# Swapping nanobody residues against a Gp49-like protein

An aspartate on a target helix made this site distinctive: the starting nanobody met it with an arginine, a phenylalanine ring and its own backbone all at once. The target was a Gp49-like PF05973 family protein from Bacteroidales, and the site was largely helical, with many acidic residues and tyrosines.

Target sequence: MDEQIREIFYSEDYESFYSMLNVRQQEKYDYVEHIIKTQRIVNSKFIKKIEGSEFYEARISVGSDEYRTIVFAINASNFVDCSQVLFLNSFLKKDKKQYKKEVRKAEKLIEKYLED

Starting nanobody (VHH): QVQLVESGGGLVQAGDSLRLSCAASGRTSSDYAIGWFRQALGKEREFVAVIRIGRSNTYYTDSVKGRFTISRDNAKNTVYLQMNSLKPEDTAVYYCARLDGVFVSDLFEPEKYDYWGQGTQVTVSS

The predicted pose of the binder on its target:
């Protein structure tokens, strides 16, 4: 039984996207969430810093499809040390233009959760 | 020390509504699910509906979609199954169950659930 070392908070945007996935896709998402909850040092195939931002990307592979979730570490300056993370938006990665749009969307979403 | 107590079953006519309640007690983790299963006479226990606690995710078996709604009252630690437009084929003993874990493939499998209530009979006459 794996002990949880991080608590994940979910935005409405993340939960909406997750709910549209089929069960096989959801299983892959659950696996990556489990890794994030339980591993002190998370392999870069699952989580990476987004250079030039305050965010990390969670990486989910389903067959040939690559999904991304934008993640914010709430209570530490780095992922290894944080115990609380916020999942903002999730998407199927297509190209750099779409990716930049999703990062800007995450910047707007986080204002909603960090106000007050 | 988890205990689950169902209530709200009974005898009704086709087209009627019932609301089942599942009251939970004992310690809980943040990552668990409460599911409803049913067992008709001579059949195996089957998945009906499940809610993942702490998330907005709910799932239903196809035959009840649009008729049944699972929900939670956070203040009372109680999960409800609202059953509308009941049909004779909904007749069964209904059980609530708890799964400590969050993998979606496990939610539909009765053998994966750790804790079970004693069941409440629902009988729908034509």
């Amino acid at each position: 039984m794996d002990e949880q070392i991080r608590e994940i908070f979910y935005s409405e945007d993340y939960e909406s996207f997750y709910s549209m996935l089929n069960v096989r896709q959801q299983e892959k998402y659950d696996y990556v969430e489990h890794i994030i909850k339980t591993q002190r040092i998370v392999n870069s195939k699952f989580i990476k810093k987004i250079e030039g931002s305050e965010f990390y990307e969670a990486r989910i592979s389903v067959g040939s499809d690559e999904y991304r979730t934008i993640v914010f570490a709430i209570n530490a300056s780095n992922f290894v040390d944080c115990s609380q993370v916020l999942f903002l938006n999730s998407f199927l990665k297509k190209d750099k233009k779409q990716y930049k749009k999703e990062v800007r969307k995450a910047e707007k979403l986080i204002e909603k959760y960090l106000e007050d | 020390q988890v205990q689950l107590v169902e209530s709200g079953g009974g005898l009704v006519q086709a087209g009627d509504s019932l609301r089942l309640s599942c009251a939970a007690s004992g310690r809980t983790s943040s990552d668990y699910a409460i599911g409803w299963f049913r067992q008709a006479l001579g059949k195996e226990r089957e998945f009906v509906a499940v809610i993942r606690i702490g998330r907005s995710n709910t799932y239903y078996t196809d035959s009840v979609k649009g008729r049944f709604t699972i929900s939670r009252d956070n203040a009372k630690n109680t999960v409800y199954l609202q059953m509308n437009s009941l049909k004779p084929e909904d007749t069964a003993v209904y059980y609530c169950a708890r799964l400590d874990g969050v993998f979606v493939s496990d939610l539909f499998e009765p053998e994966k659930y750790d804790y079970w209530g004693q069941g409440t009979q629902v009988t729908v006459s034509s």

Numbering runs sequentially along each chain, without an antibody scheme. All structures, gains and losses described here were computed, not measured.

That aspartate was target Asp30, and its partners were binder Arg52 in CDR2 and Phe103 and Val104 in CDR3. CDR1 reached target Gln4 and Lys37. Each round began from the best design so far, called the reference, and was compared with it.

## Round 1: R55Y and V102R

Binder Arg55, swapped for tyrosine, had rested on target Tyr10 and formed salt bridges with Glu15 and Glu33. Binder Val102, swapped for arginine, had only grazed target Asp30. Predicted affinity was much lower, and no reliable pose emerged. Losing a cation among acidic residues may have hurt, but the swaps were not tested separately.

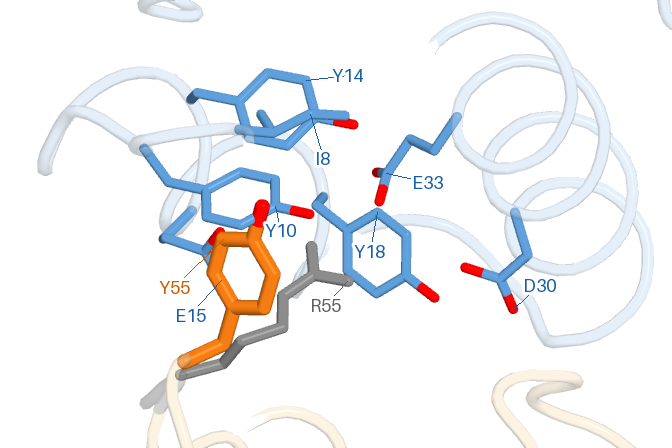
R55Y overlaid on the reference pose near target Tyr10, Glu15 and Glu33, with the old side chain gray, the new one orange and target residues blue. Throughout, dashed lines are the polar contacts of just the one model drawn; the text follows the consensus of the predictions, so the two can differ.

## Round 2: S105P

Proline replaced CDR3 Ser105, whose backbone and side chain both hydrogen-bonded to target Glu27. The variant was far inferior by the score and could not be placed with confidence. Proline has neither a backbone NH nor a hydroxyl, so it probably left that carboxylate without its donors.

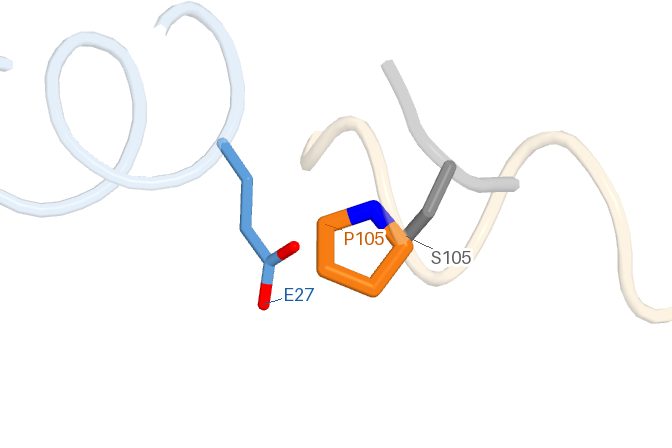
S105P beside target Glu27.

## Round 3: D31T and S56N

In CDR1, Asp31 had hydrogen-bonded to target Gln4 and paired with Lys37, while CDR2 Ser56 had brushed target Glu15. With threonine and asparagine in their places, predicted affinity was far lower. The pose was uncertain. Removing the charge facing Lys37 was a plausible cause, though S56N may have contributed.

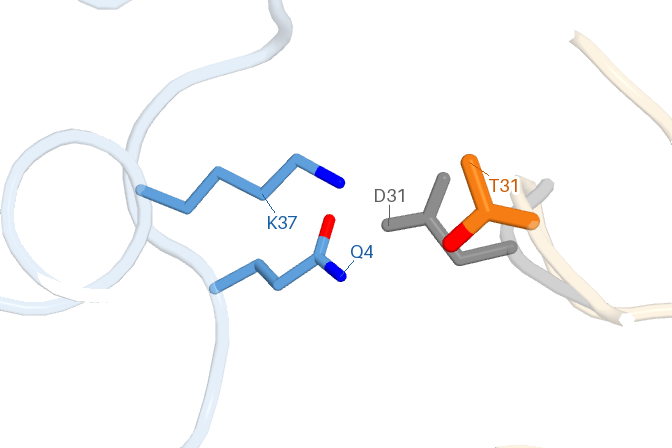
D31T with target Gln4 and Lys37.

## Round 4: Y59E and F103Y

Glutamate replaced binder Tyr59, which had packed against and hydrogen-bonded to target Gln26. Tyrosine replaced binder Phe103, which had nestled among target Glu27, Asp30, Tyr31 and His34. By the score, this pair was greatly inferior, and its contacts could not be trusted. Either an added acid near an acidic surface or a hydroxyl in a snug site could have been responsible.

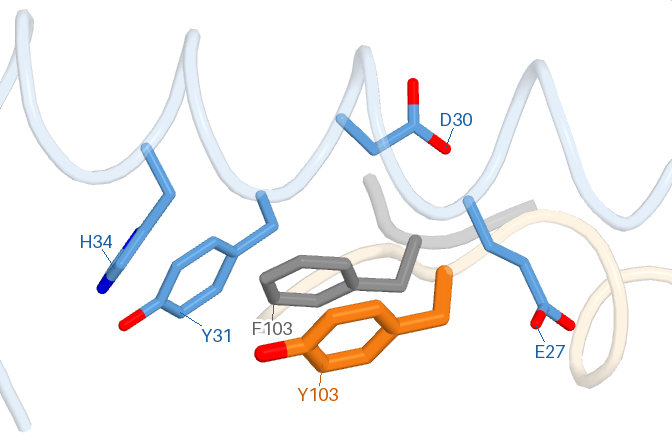
F103Y among target Glu27, Asp30, Tyr31 and His34.

## Round 5: V104P

Binder Val104 lay against target Gln26 and Glu27, with its backbone hydrogen-bonded to Asp30. Swapping it for proline gave much lower predicted affinity and no dependable pose. Proline remains hydrophobic, so the likelier problems were its missing amide hydrogen and its restriction of the loop's shape.

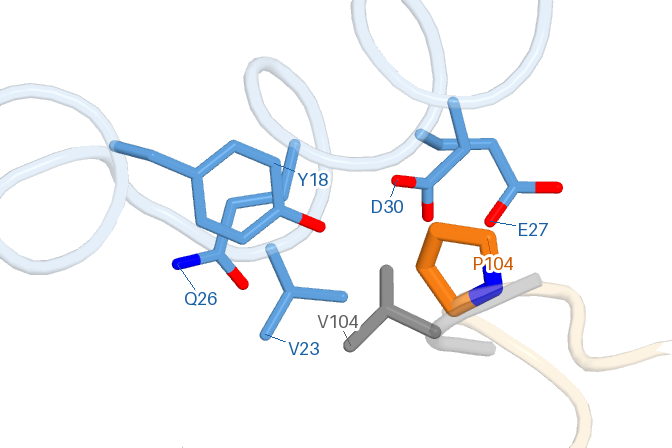
V104P overlaid on the reference pose, with target Gln26, Glu27 and Asp30.

## Round 6: R55N

Binder Arg55, the partner of target Tyr10, Glu15 and Glu33, was now changed alone, to asparagine. The result was far inferior by the score, with no clear placement. A short, neutral amide presumably could not supply the reach or the charge that the glutamates favored.

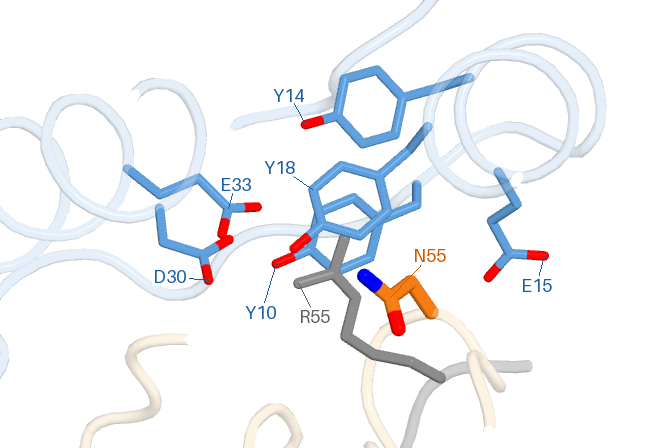
R55N near target Tyr10, Glu15 and Glu33.

## Round 7: D31P

Proline took the place of binder Asp31, which had engaged target Gln4 and Lys37. Predicted affinity came out much lower, and the complex was poorly defined. Proline cannot form the salt bridge, and it may also have distorted CDR1.

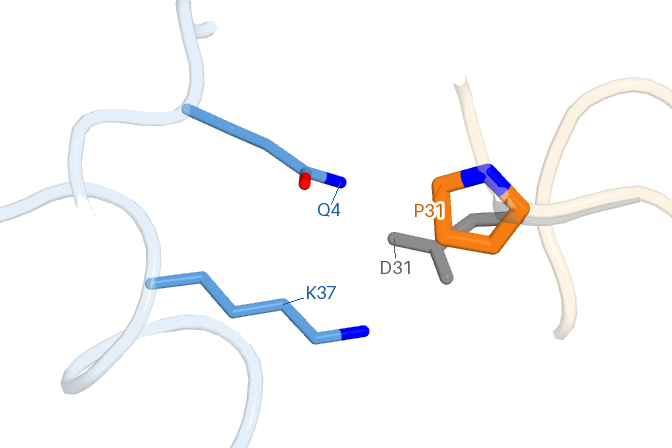
D31P overlaid on the reference pose beside target Gln4 and Lys37.

## Round 8: D31K and V104P

This round reversed the charge of binder Asp31, opposite target Lys37, and put proline at binder Val104, whose backbone bonded to target Asp30. The combination was far inferior by the score and lacked a credible pose. Repulsion between lysines was possible, but V104P had already been damaging alone, so little could be learned about D31K.

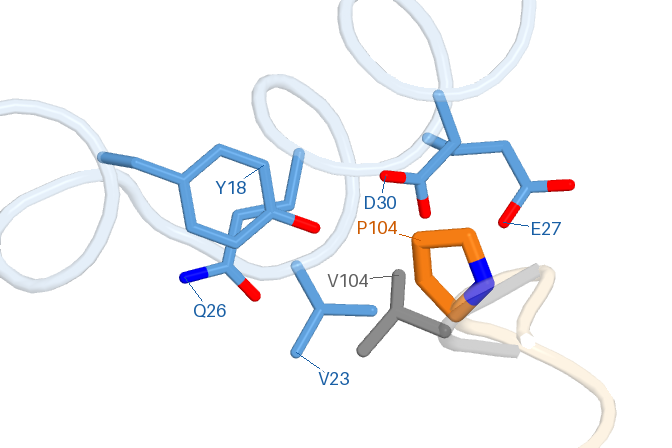
V104P laid onto the reference pose near target Gln26, Glu27 and Asp30.

## Round 9: S30T and R55K

Threonine replaced CDR1 Ser30, which had scarcely reached target Gln4. Lysine replaced binder Arg55, by target Tyr10, Glu15 and Glu33. Predicted affinity was higher, and both swaps entered the reference.

Thr30 packed against target Glu7 and hydrogen-bonded to it. Lys55 lay along target Tyr10, Tyr14 and Tyr18, keeping the Glu33 salt bridge and exchanging Glu15 for Asp30. Binder Asp31 also gained a hydrogen bond to target Tyr10. Unlike tyrosine or asparagine, lysine preserved the positive charge, and its flexible chain seemed to suit the aromatic surroundings. Either swap could have supplied the gain.

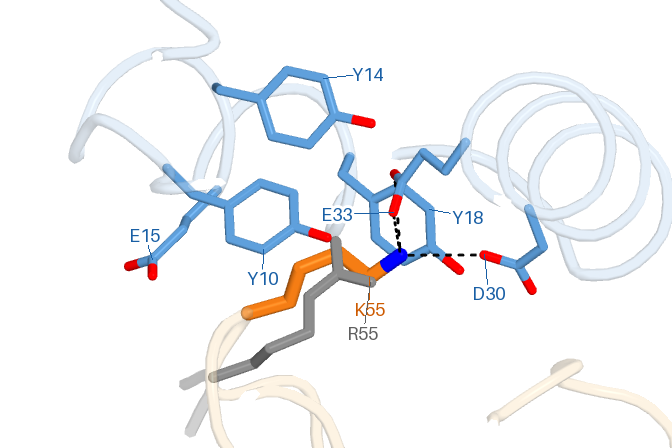
R55K with target Tyr10, Tyr14, Tyr18, Asp30 and Glu33.

## Round 10: Y59V

Binder Tyr59, in contact with target Gln26, was shortened to valine. Against the new reference, predicted affinity was much lower, and no trustworthy pose was found. Valine adds no charge, so this result and the earlier glutamate variant were both consistent with a need for tyrosine's reach and hydroxyl.

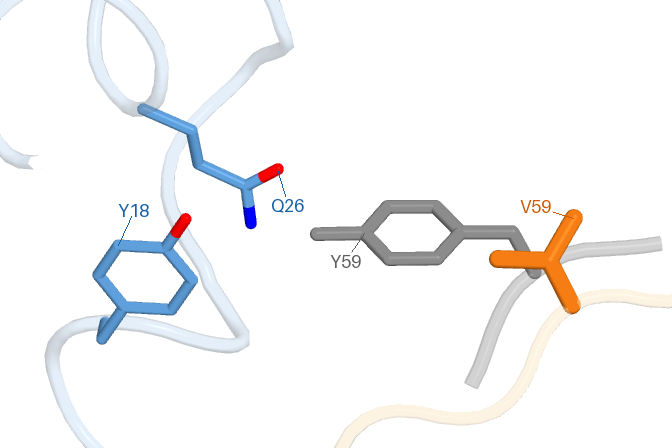
Y59V near target Tyr18 and Gln26.

## Round 11: S56E and S105N

Binder Ser56, at the fringe of target Glu15, became glutamate, and binder Ser105, hydrogen-bonded to target Glu27, became asparagine. The variant was inferior by the score and was not kept.

Glu56 packed against Glu15, and Asn105 retained a bond to Glu27. Elsewhere, binder Asp31 lost its bond to target Tyr10, while binder Lys55 and Phe103 lost packing with target Tyr14 and Tyr31, respectively. Neighboring acids or the bulkier asparagine might have shifted the fit.

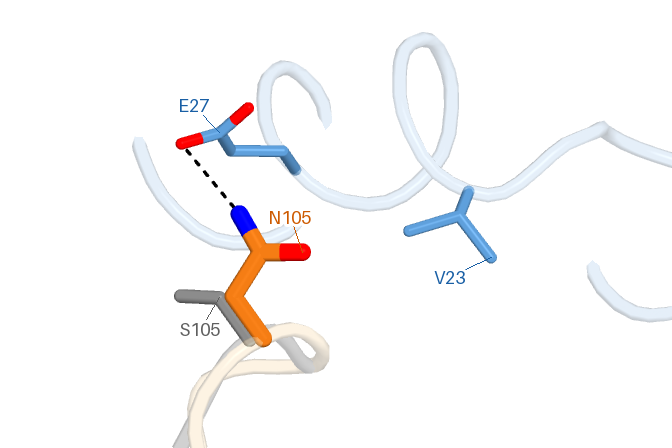
S105N with target Val23 and Glu27.

## Round 12: G101N and V102P

In CDR3, Gly101 had no lasting target contact, and Val102 only skimmed target Asp30. Changing them to asparagine and proline gave a design that was superior by the score, and it became the reference.

Asn101 hydrogen-bonded to target Lys37, while Pro102 stayed peripheral. Binder Thr30 gained a bond to the backbone of target Ile8 and packing against Phe9, and binder Asp31 traded its bond to target Tyr10 for packing. Binder Lys55 lost its salt bridge to target Asp30, and binder Tyr59 its packing against target Gln26. The new contacts, a loop stiffened by proline, or both may have outweighed those losses.

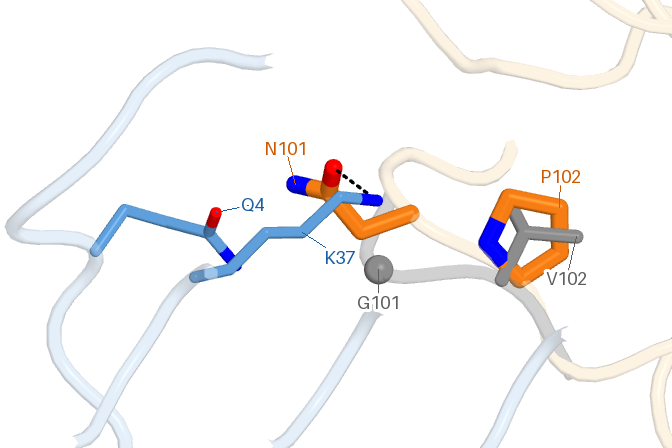
G101N and V102P with target Gln4 and Lys37.

## Round 13: N57T

Threonine replaced CDR2 Asn57, which in this reference rested against target Tyr18 and Ser19. Predicted affinity was higher, so the swap was carried forward. Thr57 touched the same residues, and the contacts did not explain the gain. Its branched side chain may simply have fitted better.

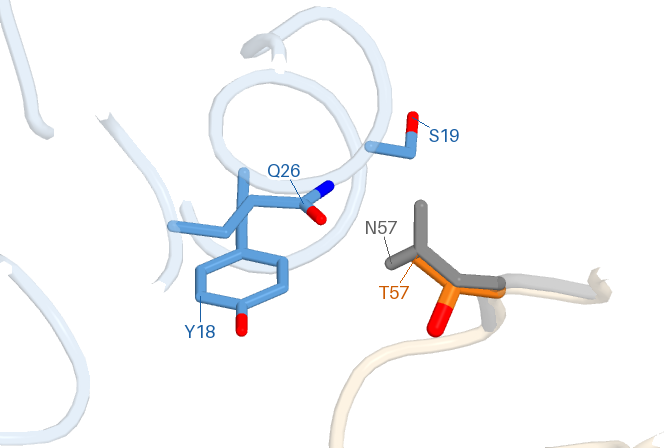
N57T beside target Tyr18 and Ser19.

## Round 14: D31G

Binder Asp31 now packed against target Tyr10 and paired with Lys37, but also sat near the like-charged Glu33. With glycine there, the design was far inferior by the score and had no reliable pose. Any relief from repulsion was apparently outweighed by lost side-chain contacts or a looser loop.

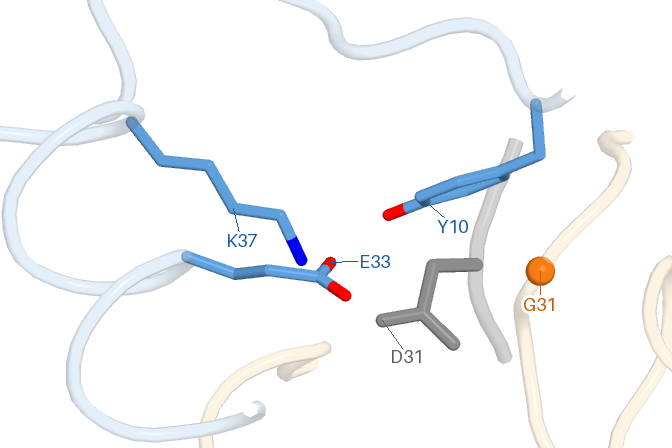
D31G overlaid on the reference pose, with target Tyr10, Glu33 and Lys37.

## Round 15: R52Y

Tyrosine replaced binder Arg52, which had hydrogen-bonded to target Tyr18 and formed a salt bridge with Asp30. Predicted affinity was far lower.

Tyr52 packed against Tyr18 and hydrogen-bonded to Asp30, and binder Asp31 regained its bond to target Tyr10. However, binder Lys55 lost a hydrogen bond to Tyr10, and binder Thr57 and Val104 lost packing with target Tyr18 and Val23, respectively. A neutral hydroxyl was probably a poor substitute for a charged partner to Asp30.

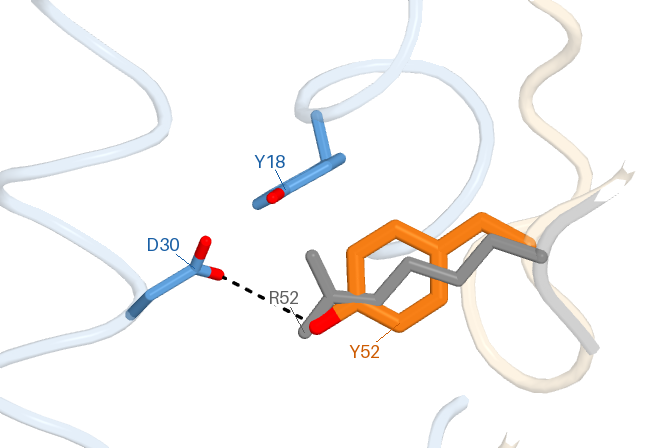
R52Y with target Tyr18 and Asp30.

## Round 16: N101Y and S105V

Binder Asn101, which packed against and bonded to target Lys37, became tyrosine. Binder Ser105, which held target Glu27 through backbone and hydroxyl, became valine. The pair was greatly inferior by the score, and the reference stood.

Tyr101 lay against target Gln4 instead, Val105 merely packed against Glu27, and binder Phe103 lost its packing with target Glu27 and Tyr31. Trading hydrogen bonds for bulk likely suited these charged partners poorly, though neither swap was isolated.

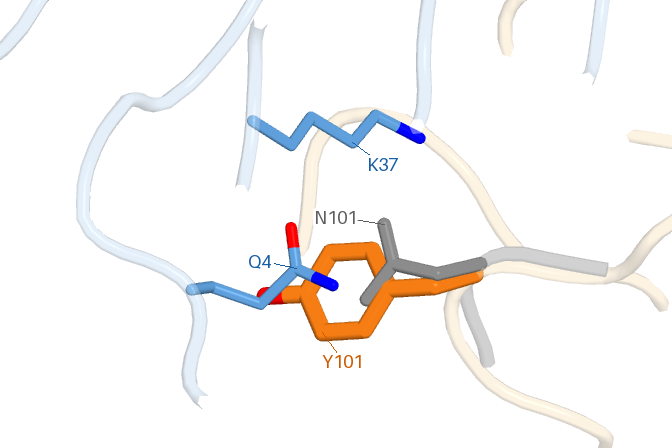
N101Y near target Gln4 and Lys37.

## The resulting design

The best design came from round 13 and carried S30T, R55K, N57T, G101N and V102P. Its predicted affinity was much higher than that of the start, and its interface was modelled with confidence.

Final nanobody: QVQLVESGGGLVQAGDSLRLSCAASGRTSTDYAIGWFRQALGKEREFVAVIRIGKSTTYYTDSVKGRFTISRDNAKNTVYLQMNSLKPEDTAVYYCARLDNPFVSDLFEPEKYDYWGQGTQVTVSS

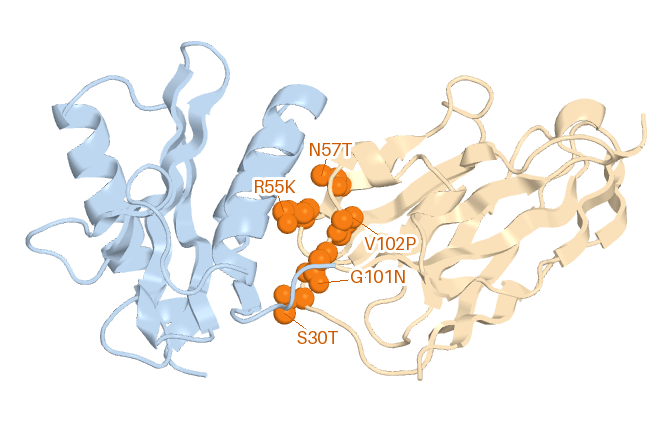
The final complex, with the target pale blue, the binder pale orange and side chains that differ from the start as orange spheres.

## What this target wants from a binder

The predictions favored long, positive side chains in CDR2: arginine at 52 for target Asp30, and lysine at 55 for target Glu33 and the nearby tyrosines. They also favored threonine at 57 against target Tyr18 and Ser19, and tyrosine at 59 reaching target Gln26.

In CDR3, the preferred design had Phe103 lying on the target helix, the Val104 backbone bonded to target Asp30, and a small donor, Ser105, at target Glu27. Binder Asp31 and Asn101 shared target Lys37, while binder Thr30 met the target strand from Glu7 to Phe9. Thr30, Lys55, Asn101 and Pro102 arrived in pairs, so their individual value remained uncertain.

The predictions argued against removing the charges at binder positions 31, 52 and 55, shortening Tyr59 and, more tentatively, enlarging Ser105. Proline was accommodated at the peripheral position 102, but was best avoided at 31 and at 104 and 105, where the backbone itself bonded to the target.